Mutational analysis of a minibinder against a DUF86 domain-containing protein

The target is a DUF86 domain-containing protein from Caminibacter mediatlanticus.

Target sequence: MSKFLMYMNELNKHKKIIENIFETIERTYGMPIKETDVEDLVNINIILLDSLEYRFSKFQDTLGKAIKVWFYLKGENVDNLTIIDIINLAEKIGFSINKEIWWRCRSIRNRISHQYEEDYSKITLVVNDIYELFPLLKKVLKELEDRK

Starting binder sequence: MTYLEFKQKQLAFFLSRKASLIKKVADNPELLNDPKSLANIELQLALVDARIADTEAEIAKIKARLAAGLPSDPDPEIFKDFYGQ

Backbone model:
């Protein structure tokens, strides 16, 4: 109970931060961001990029934990379930998530960990991929809020 | 590198990011006169301050664990995956 509420609070904090970052990027450069704008992003607004990558990773990790606790509170035995098992269960009962979406989000995380060689084409893909995928994860957060 | 040293290096990195932003504004004070530039600067300061505060809190927890004779990294697998080690 309290652990679930803690995760939901964390998710909403990350959500607001990510939304503010994208509002700023969209106002400054437009979305989808172009590779020609990414040089300016890196040189002038690098902290937006640093935080976007961090906050998206934290959002995905915390969302997985929230879903797992939600199943525990509904009486499921989750002790030996992997994150993919949890995502498959969530899909089965009508959450707007599946293992393909989860993997796409996780693949961004791996690219973030290896990104800081100033490869502007890779940074462009990361920013635009997060922009595309984050609304999908936000929908799952709303579904959790509606079913608590 | 110890987990404490890793987190201290992260703190130094974020402090450097903040100092660079402050220097940029000092070198280009006209940025504060454009509402878009001001908003971007204010958001970046808030974001980096949050990371500094989080990292300082983590360092304090690591030091408390070491003083208690506990492992400095409460979850070494997360450390390897998340921080690239």
């Amino acid at each position: 109970m309290s652990k679930f509420l803690m995760y939901m609070n964390e998710l909403n904090k990350h959500k607001k931060i990510i939304e503010n970052i994208f509002e700023t990027i969209e106002r400054t450069y437009g979305m989808p961001i172009k590779e020609t704008d990414v040089e300016d992003l890196v040189n002038i607004n690098i902290i937006l990029l640093d935080s976007l990558e961090y906050r998206f990773s934290k959002f995905q990790d915390t969302l997985g934990k929230a879903i797992k606790v939600w199943f525990y509170l509904k009486g499921e035995n989750v002790d030996n379930l992997t994150i993919i098992d949890i995502i498959n269960l969530a899909e089965k009962i009508g959450f707007s998530i599946n293992k393909e979406i989860w993997w796409r989000c996780r693949s961004i995380r791996n690219r973030i960990s290896h990104q800081y060689e100033e490869d502007y084409s890779k940074i462009t893909l990361v920013v635009n991929d997060i922009y595309e995928l984050f609304p999908l994860l936000k929908k799952v957060l709303k579904e959790l809020e509606d079913r608590k | 590198m110890t987990y404490l040293e890793f987190k201290q290096k992260q703190l130094a990195f974020f402090l450097s990011r903040k100092a660079s932003l402050i220097k940029k504004v000092a070198d280009n004070p006209e940025l504060l006169n454009d509402p878009k530039s001001l908003a971007n600067i204010e958001l970046q300061l808030a974001l980096v301050d949050a990371r500094i505060a989080d990292t300082e809190a983590e360092i304090a927890k690591i030091k408390a664990r070491l003083a208690a004779g506990l492992p400095s990294d409460p979850d070494p697998e997360i450390f390897k995956d998340f921080y690239g080690q």

All structures and outcomes described here are predictions, and none has been checked by experiment.

The first design carries Q44E and R51K, and the modelled interaction is much weaker than for the starting binder, which remains the baseline. In binder helix 3, Gln44 hydrogen-bonds to the target's Asn45 and Ile47 backbone and rests against Leu48. Glu44 keeps only a packing contact with Ile47 and brings a negative charge near target Asp50. Lys51 still meets target Tyr54 and adds salt bridges to Asp50 and Glu53, but the binder sits differently, and these apparently cannot offset the lost hydrogen bonds and the repulsion.

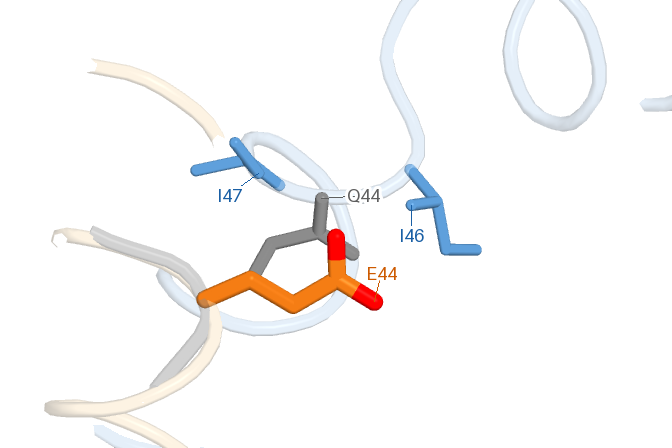
Q44E near target Ile46 and Ile47, with the old binder laid onto the new pose, the old side chain gray, the new one orange and target residues blue. Each close-up shows one of several predicted models, with close polar atoms joined by dashes; the description keeps to bonds found in a majority of the models.

Combining F13Y with F82H is predicted to destabilize the complex. In helix 1, Tyr13 turns a glancing contact with target Asp50 into a hydrogen bond, while His82 in helix 4 gives up faint contacts with target Ser57, Lys58 and Arg109. The binder shifts and its Arg17 loses a salt bridge to Asp50, so the new bond may be a poor exchange.

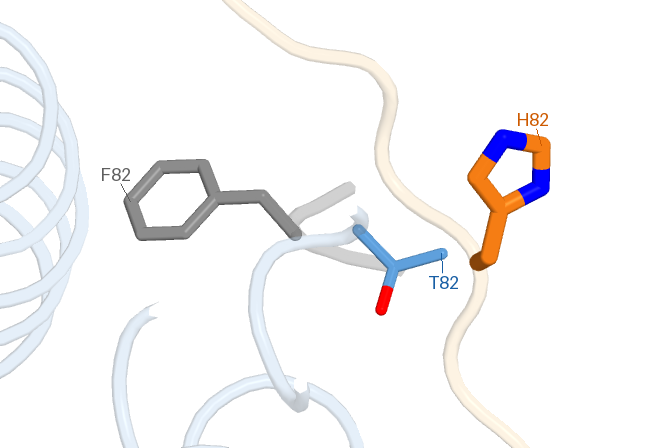
F82H and target Thr82, with the old binder laid onto the new pose.

The design with F13W and Q44L underperforms the baseline in silico. Trp13 lies against target Ile46, and Leu44 preserves the packing with target Ile47 and Leu48. Leucine has no side-chain amide, however, and the hydrogen bonds of Gln44 disappear as the binder shifts. Taken with Q44E, this suggests that the site favors a neutral hydrogen-bonding group, although neither mutation is tested alone.

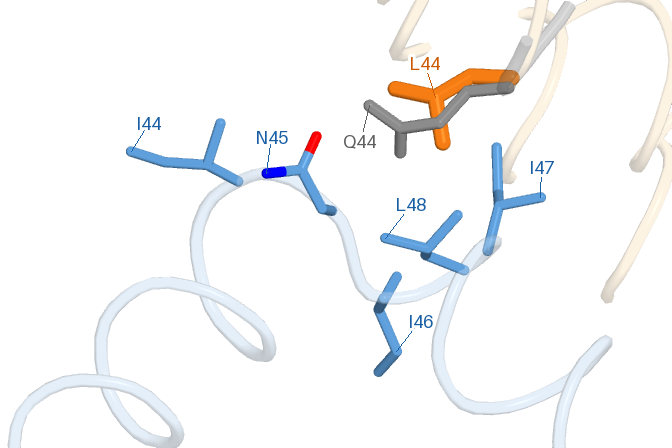
Q44L beside the target segment from Ile44 to Leu48.

With R17Y and L47R, the modelled interaction gets much weaker. No reliable placement of the binder emerges, so only the old contacts offer clues. Binder Arg17 lies across target Ile46 and Ile47 and pairs with Asp50, while binder Leu47 nestles among target Ile21, Leu48 and Ser51. Tyrosine cannot supply that salt bridge, and arginine would bring charge into a largely nonpolar site. Either could be costly.

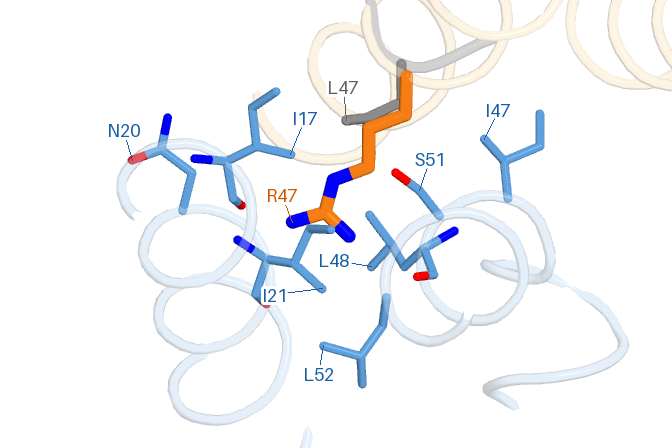
L47R among target residues including Ile21, Leu48 and Ser51, with the variant laid onto the earlier pose.

K24I together with A50E is predicted to destabilize the complex greatly. In helix 3, Glu50 forms a salt bridge with target Arg55, which alanine only grazes, but Ile24 in helix 1 loses the lysine's hydrogen bond to the backbone of target Asn43. The binder shifts, and its Arg51 replaces Arg17 as the partner of target Asp50. The new charge pairs seem not to compensate for the disturbed contacts.

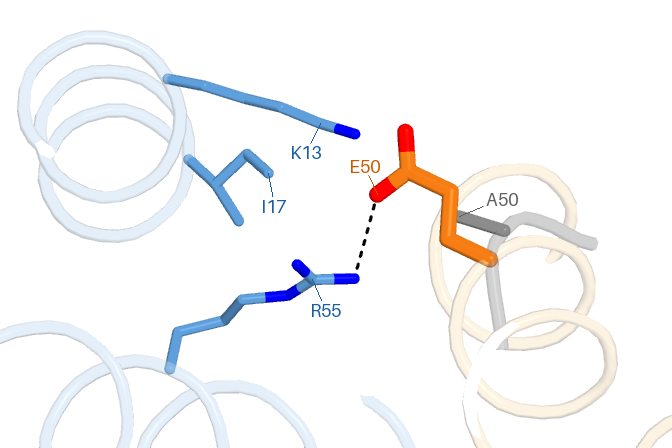
A50E with target Lys13, Ile17 and Arg55.

A design bearing K36R and N40D in helix 3 falls far below the baseline in silico. Originally, Lys36 leans on target Arg27, and Asn40 hydrogen-bonds to target Arg27 and Thr28. Asp40 now forms a salt bridge with Arg27, but Arg36 places a positive charge beside that same residue. The loss of the binder's Arg17 salt bridge, and of the bonds from Lys24 and Gln44 to the target backbone, probably adds to the cost.

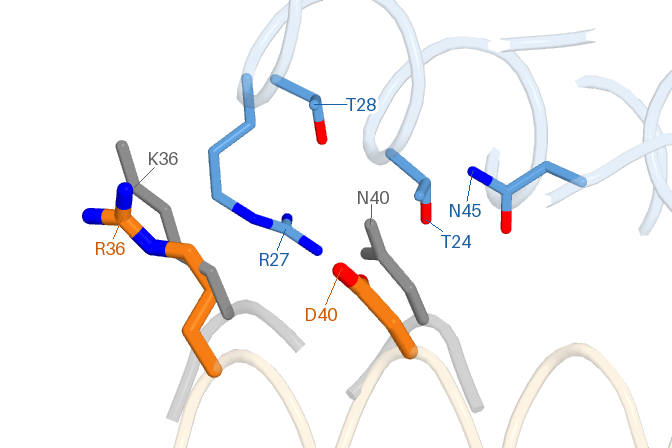
N40D and K36R with target Thr24, Arg27, Thr28 and Asn45.

When F79R and F82Y are introduced in helix 4, the modelled interaction gets stronger, and this design becomes the baseline. Neither phenylalanine nor arginine at position 79 holds a lasting contact with the target. Tyr82 settles against target Lys65, whereas Phe82 only brushes the surface. An aromatic ring suits the hydrocarbon stem of lysine, making F82Y the likelier contributor, though this design does not separate the mutations.

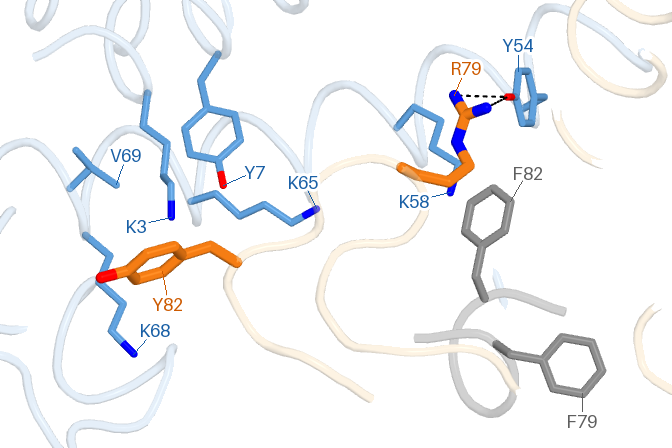
F82Y and F79R with target residues including Lys58, Lys65 and Lys68, the old binder laid onto the new pose.

Adding K36E and A50V to the new baseline is predicted to destabilize the complex severely. Binder Lys36 and Ala50 make only marginal contact with target Arg27 and Arg55, respectively, and the variant cannot be placed with confidence. The contacts do not explain so large a loss.

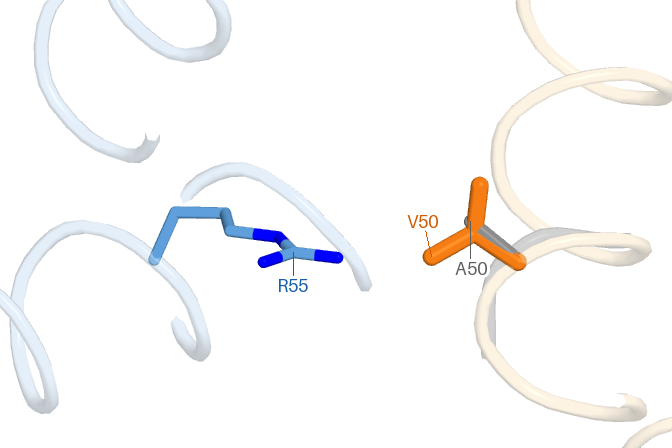
A50V and target Arg55, with the variant laid onto the earlier pose.

The helix 1 pair L21M and K24I underperforms in silico. Met21 covers target Ile47 much as leucine does, but Ile24 merely skims target Asn43 and Ile44, and binder Arg17 slips off Ile47. As in the earlier K24I design, the hydrogen bond to the Asn43 backbone is lost, a plausible cost of substituting a nonpolar side chain.

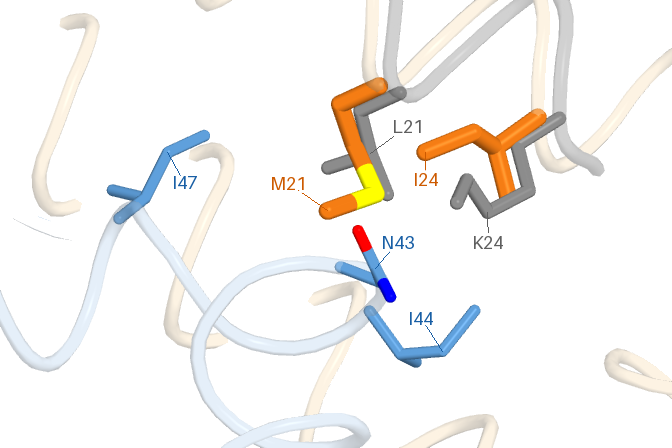
L21M and K24I with target Asn43, Ile44 and Ile47.

R51M and I78F make the modelled interaction much stronger, and both join the baseline. Where Arg51 lies against target Tyr54, Met51 fits against Asp50 and Ser51 as well. In helix 4, Ile78 has no persistent partner, but Phe78 lodges among target Asp61, Gly64, Lys65 and Ile83, and its backbone hydrogen-bonds to Arg109. Glycine's lack of a side chain probably leaves room for the ring. The binder also shifts, bringing its Gln10 onto Tyr54 and its Phe13 onto Asp50. Broader packing likely explains the gain, but neither mutation can be credited alone.

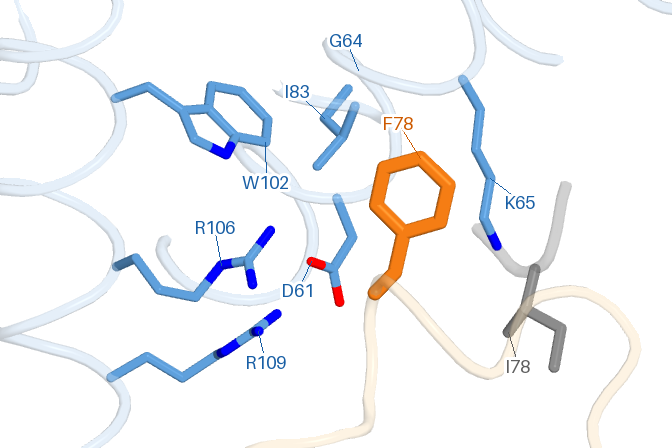
I78F with target residues including Asp61, Gly64, Lys65, Ile83 and Arg109, the old binder laid onto the new pose.

A50G with P71K leaves predicted stability essentially unchanged, and neither is kept. The Gly50 backbone hydrogen-bonds to target Arg55, replacing the alanine's slight contact, while binder loop position 71 stays unengaged as either proline or lysine. Glycine's low helix propensity may cancel any benefit of the bond.

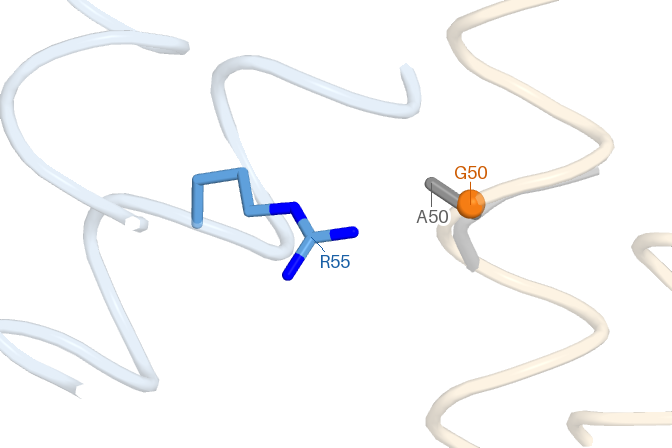
A50G beside target Arg55.

The design containing R79F and D81E performs about as well as the baseline in silico and is set aside. Position 79 again lacks a stable partner, and Glu81 gives up the aspartate's fleeting contacts with target Trp103 and Asn110. Binder Asp75 also stops resting against target Lys65. Both mutated helix 4 positions appear peripheral.

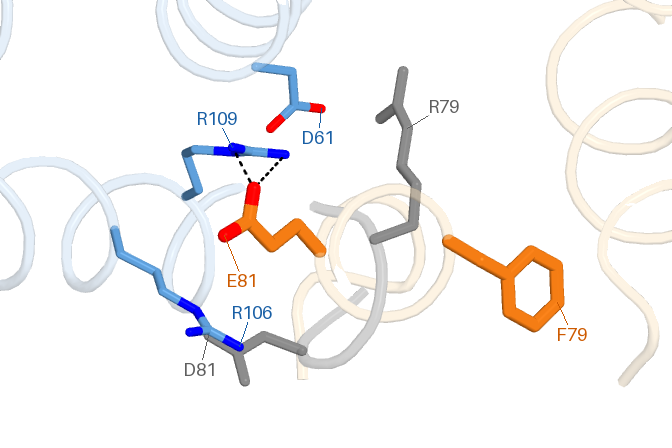
D81E and R79F with target Asp61, Arg106 and Arg109, the old binder laid onto the new pose.

Pairing P74E with R79F makes no appreciable difference to the modelled interaction, so the baseline stands. Both previously idle positions now reach the target: Glu74 in the loop forms a salt bridge with Lys3, and Phe79 meets Asp61, Lys65 and Ile83. Binder Asp75 trades its packing against Lys65 for a salt bridge with target Lys68. Exposed charge pairs often yield little because water competes for them, but it is unclear why the added packing does not help.

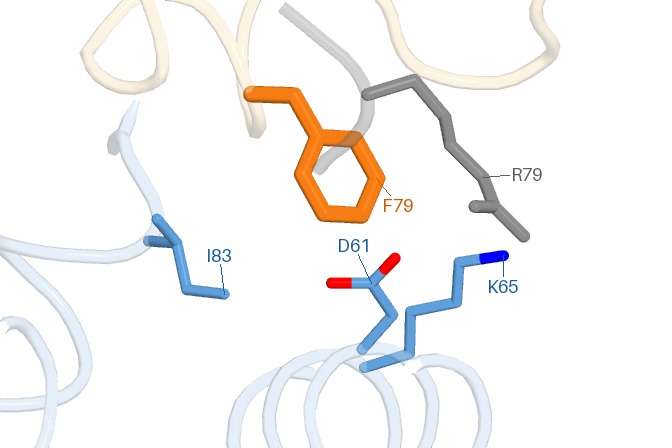
R79F with target Asp61, Lys65 and Ile83, the old binder laid onto the new pose.

M51F and E58F, both in helix 3, are predicted to destabilize the complex sharply. Phe51 touches the same target residues as methionine, whereas Phe58 forfeits the glutamate's salt bridge to target Lys58 and finds no replacement. The binder shifts, drawing its Gln10 and Phe14 off target Tyr54 and loosening the packing of Arg17 against target Asp50. The missing charge, the rigid ring at position 51, or both may be responsible.

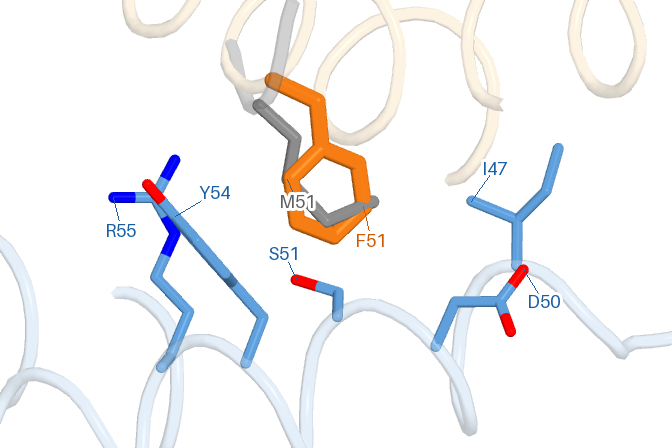
M51F with target Ile47, Asp50, Ser51, Tyr54 and Arg55.

With N33K and R79F, the design roughly matches the baseline in silico and is not adopted. Position 33 in helix 2 has no regular target contact before or after, and Phe79 gains only a light touch on target Arg109. The repeated neutrality of designs restoring Phe79 suggests that Arg79 is dispensable in this background.

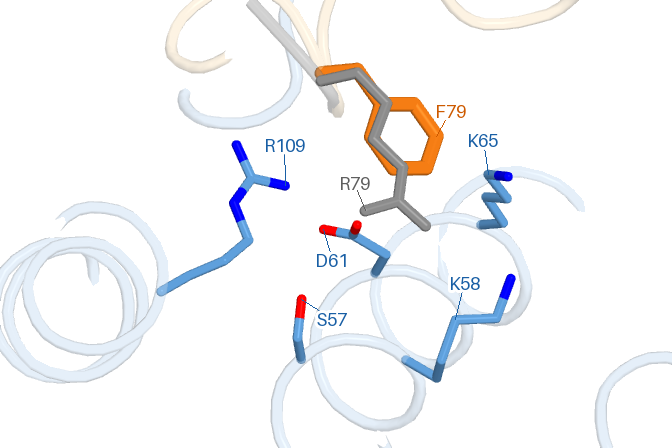
R79F with target Ser57, Lys58, Asp61, Lys65 and Arg109.

Bringing A50G and P74E together leaves the modelled interaction about as strong as before, and the baseline is retained. Where alanine and proline contribute little, the Gly50 backbone again bonds to target Arg55 and Glu74 pairs with target Lys3. Binder Asp75 again exchanges packing against target Lys65 for a salt bridge with Lys68. These polar additions seem to offer no net benefit.

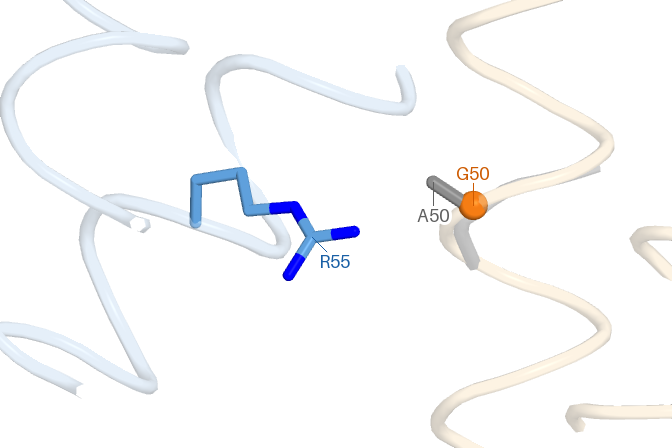
A50G and the neighboring target Arg55.

The best design overall carries R51M, I78F, F79R and F82Y. It far outperforms the starting binder in silico, and its interface is predicted with confidence.

Final binder sequence: MTYLEFKQKQLAFFLSRKASLIKKVADNPELLNDPKSLANIELQLALVDAMIADTEAEIAKIKARLAAGLPSDPDPEFRKDYYGQ

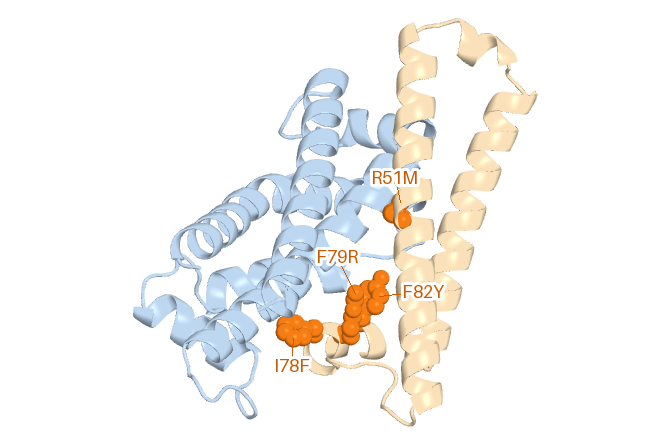
The final complex, with the target pale blue, the binder pale orange and side chains that differ from the start as orange spheres.

The predictions favor a binder with a nonpolar core, in which Leu21, Leu43, Leu47 and Val48 cover the target's Ile21, Thr24, Ile47 and Leu48. They also favor the combination of a flexible, uncharged Met51 beside target Tyr54 and an aromatic Phe78 over target Gly64 and Ile83. Binder Gln10, Phe13 and Phe14 extend the packing around target Asp50 and Tyr54. Arg79 and Tyr82 arrive with an improvement but are not among the main final contacts.

The preferred polar residues are a neutral Gln44 for target Asn45 and the adjacent backbone, a positive Arg17 for target Asp50, and a negative Glu58 for target Lys58. The binder's acidic Asp54 and Asp75 also meet basic partners, though neither is varied. Designs fare worse in silico when they replace Gln44 or Lys24, disturb the Arg17 salt bridge, put charge at position 47, enlarge Ala50, or make positions 51 and 58 aromatic, although each caution rests on paired mutations. Extra salt bridges at the rim bring no predicted gain, and the models favor extending close packing while preserving the central polar contacts.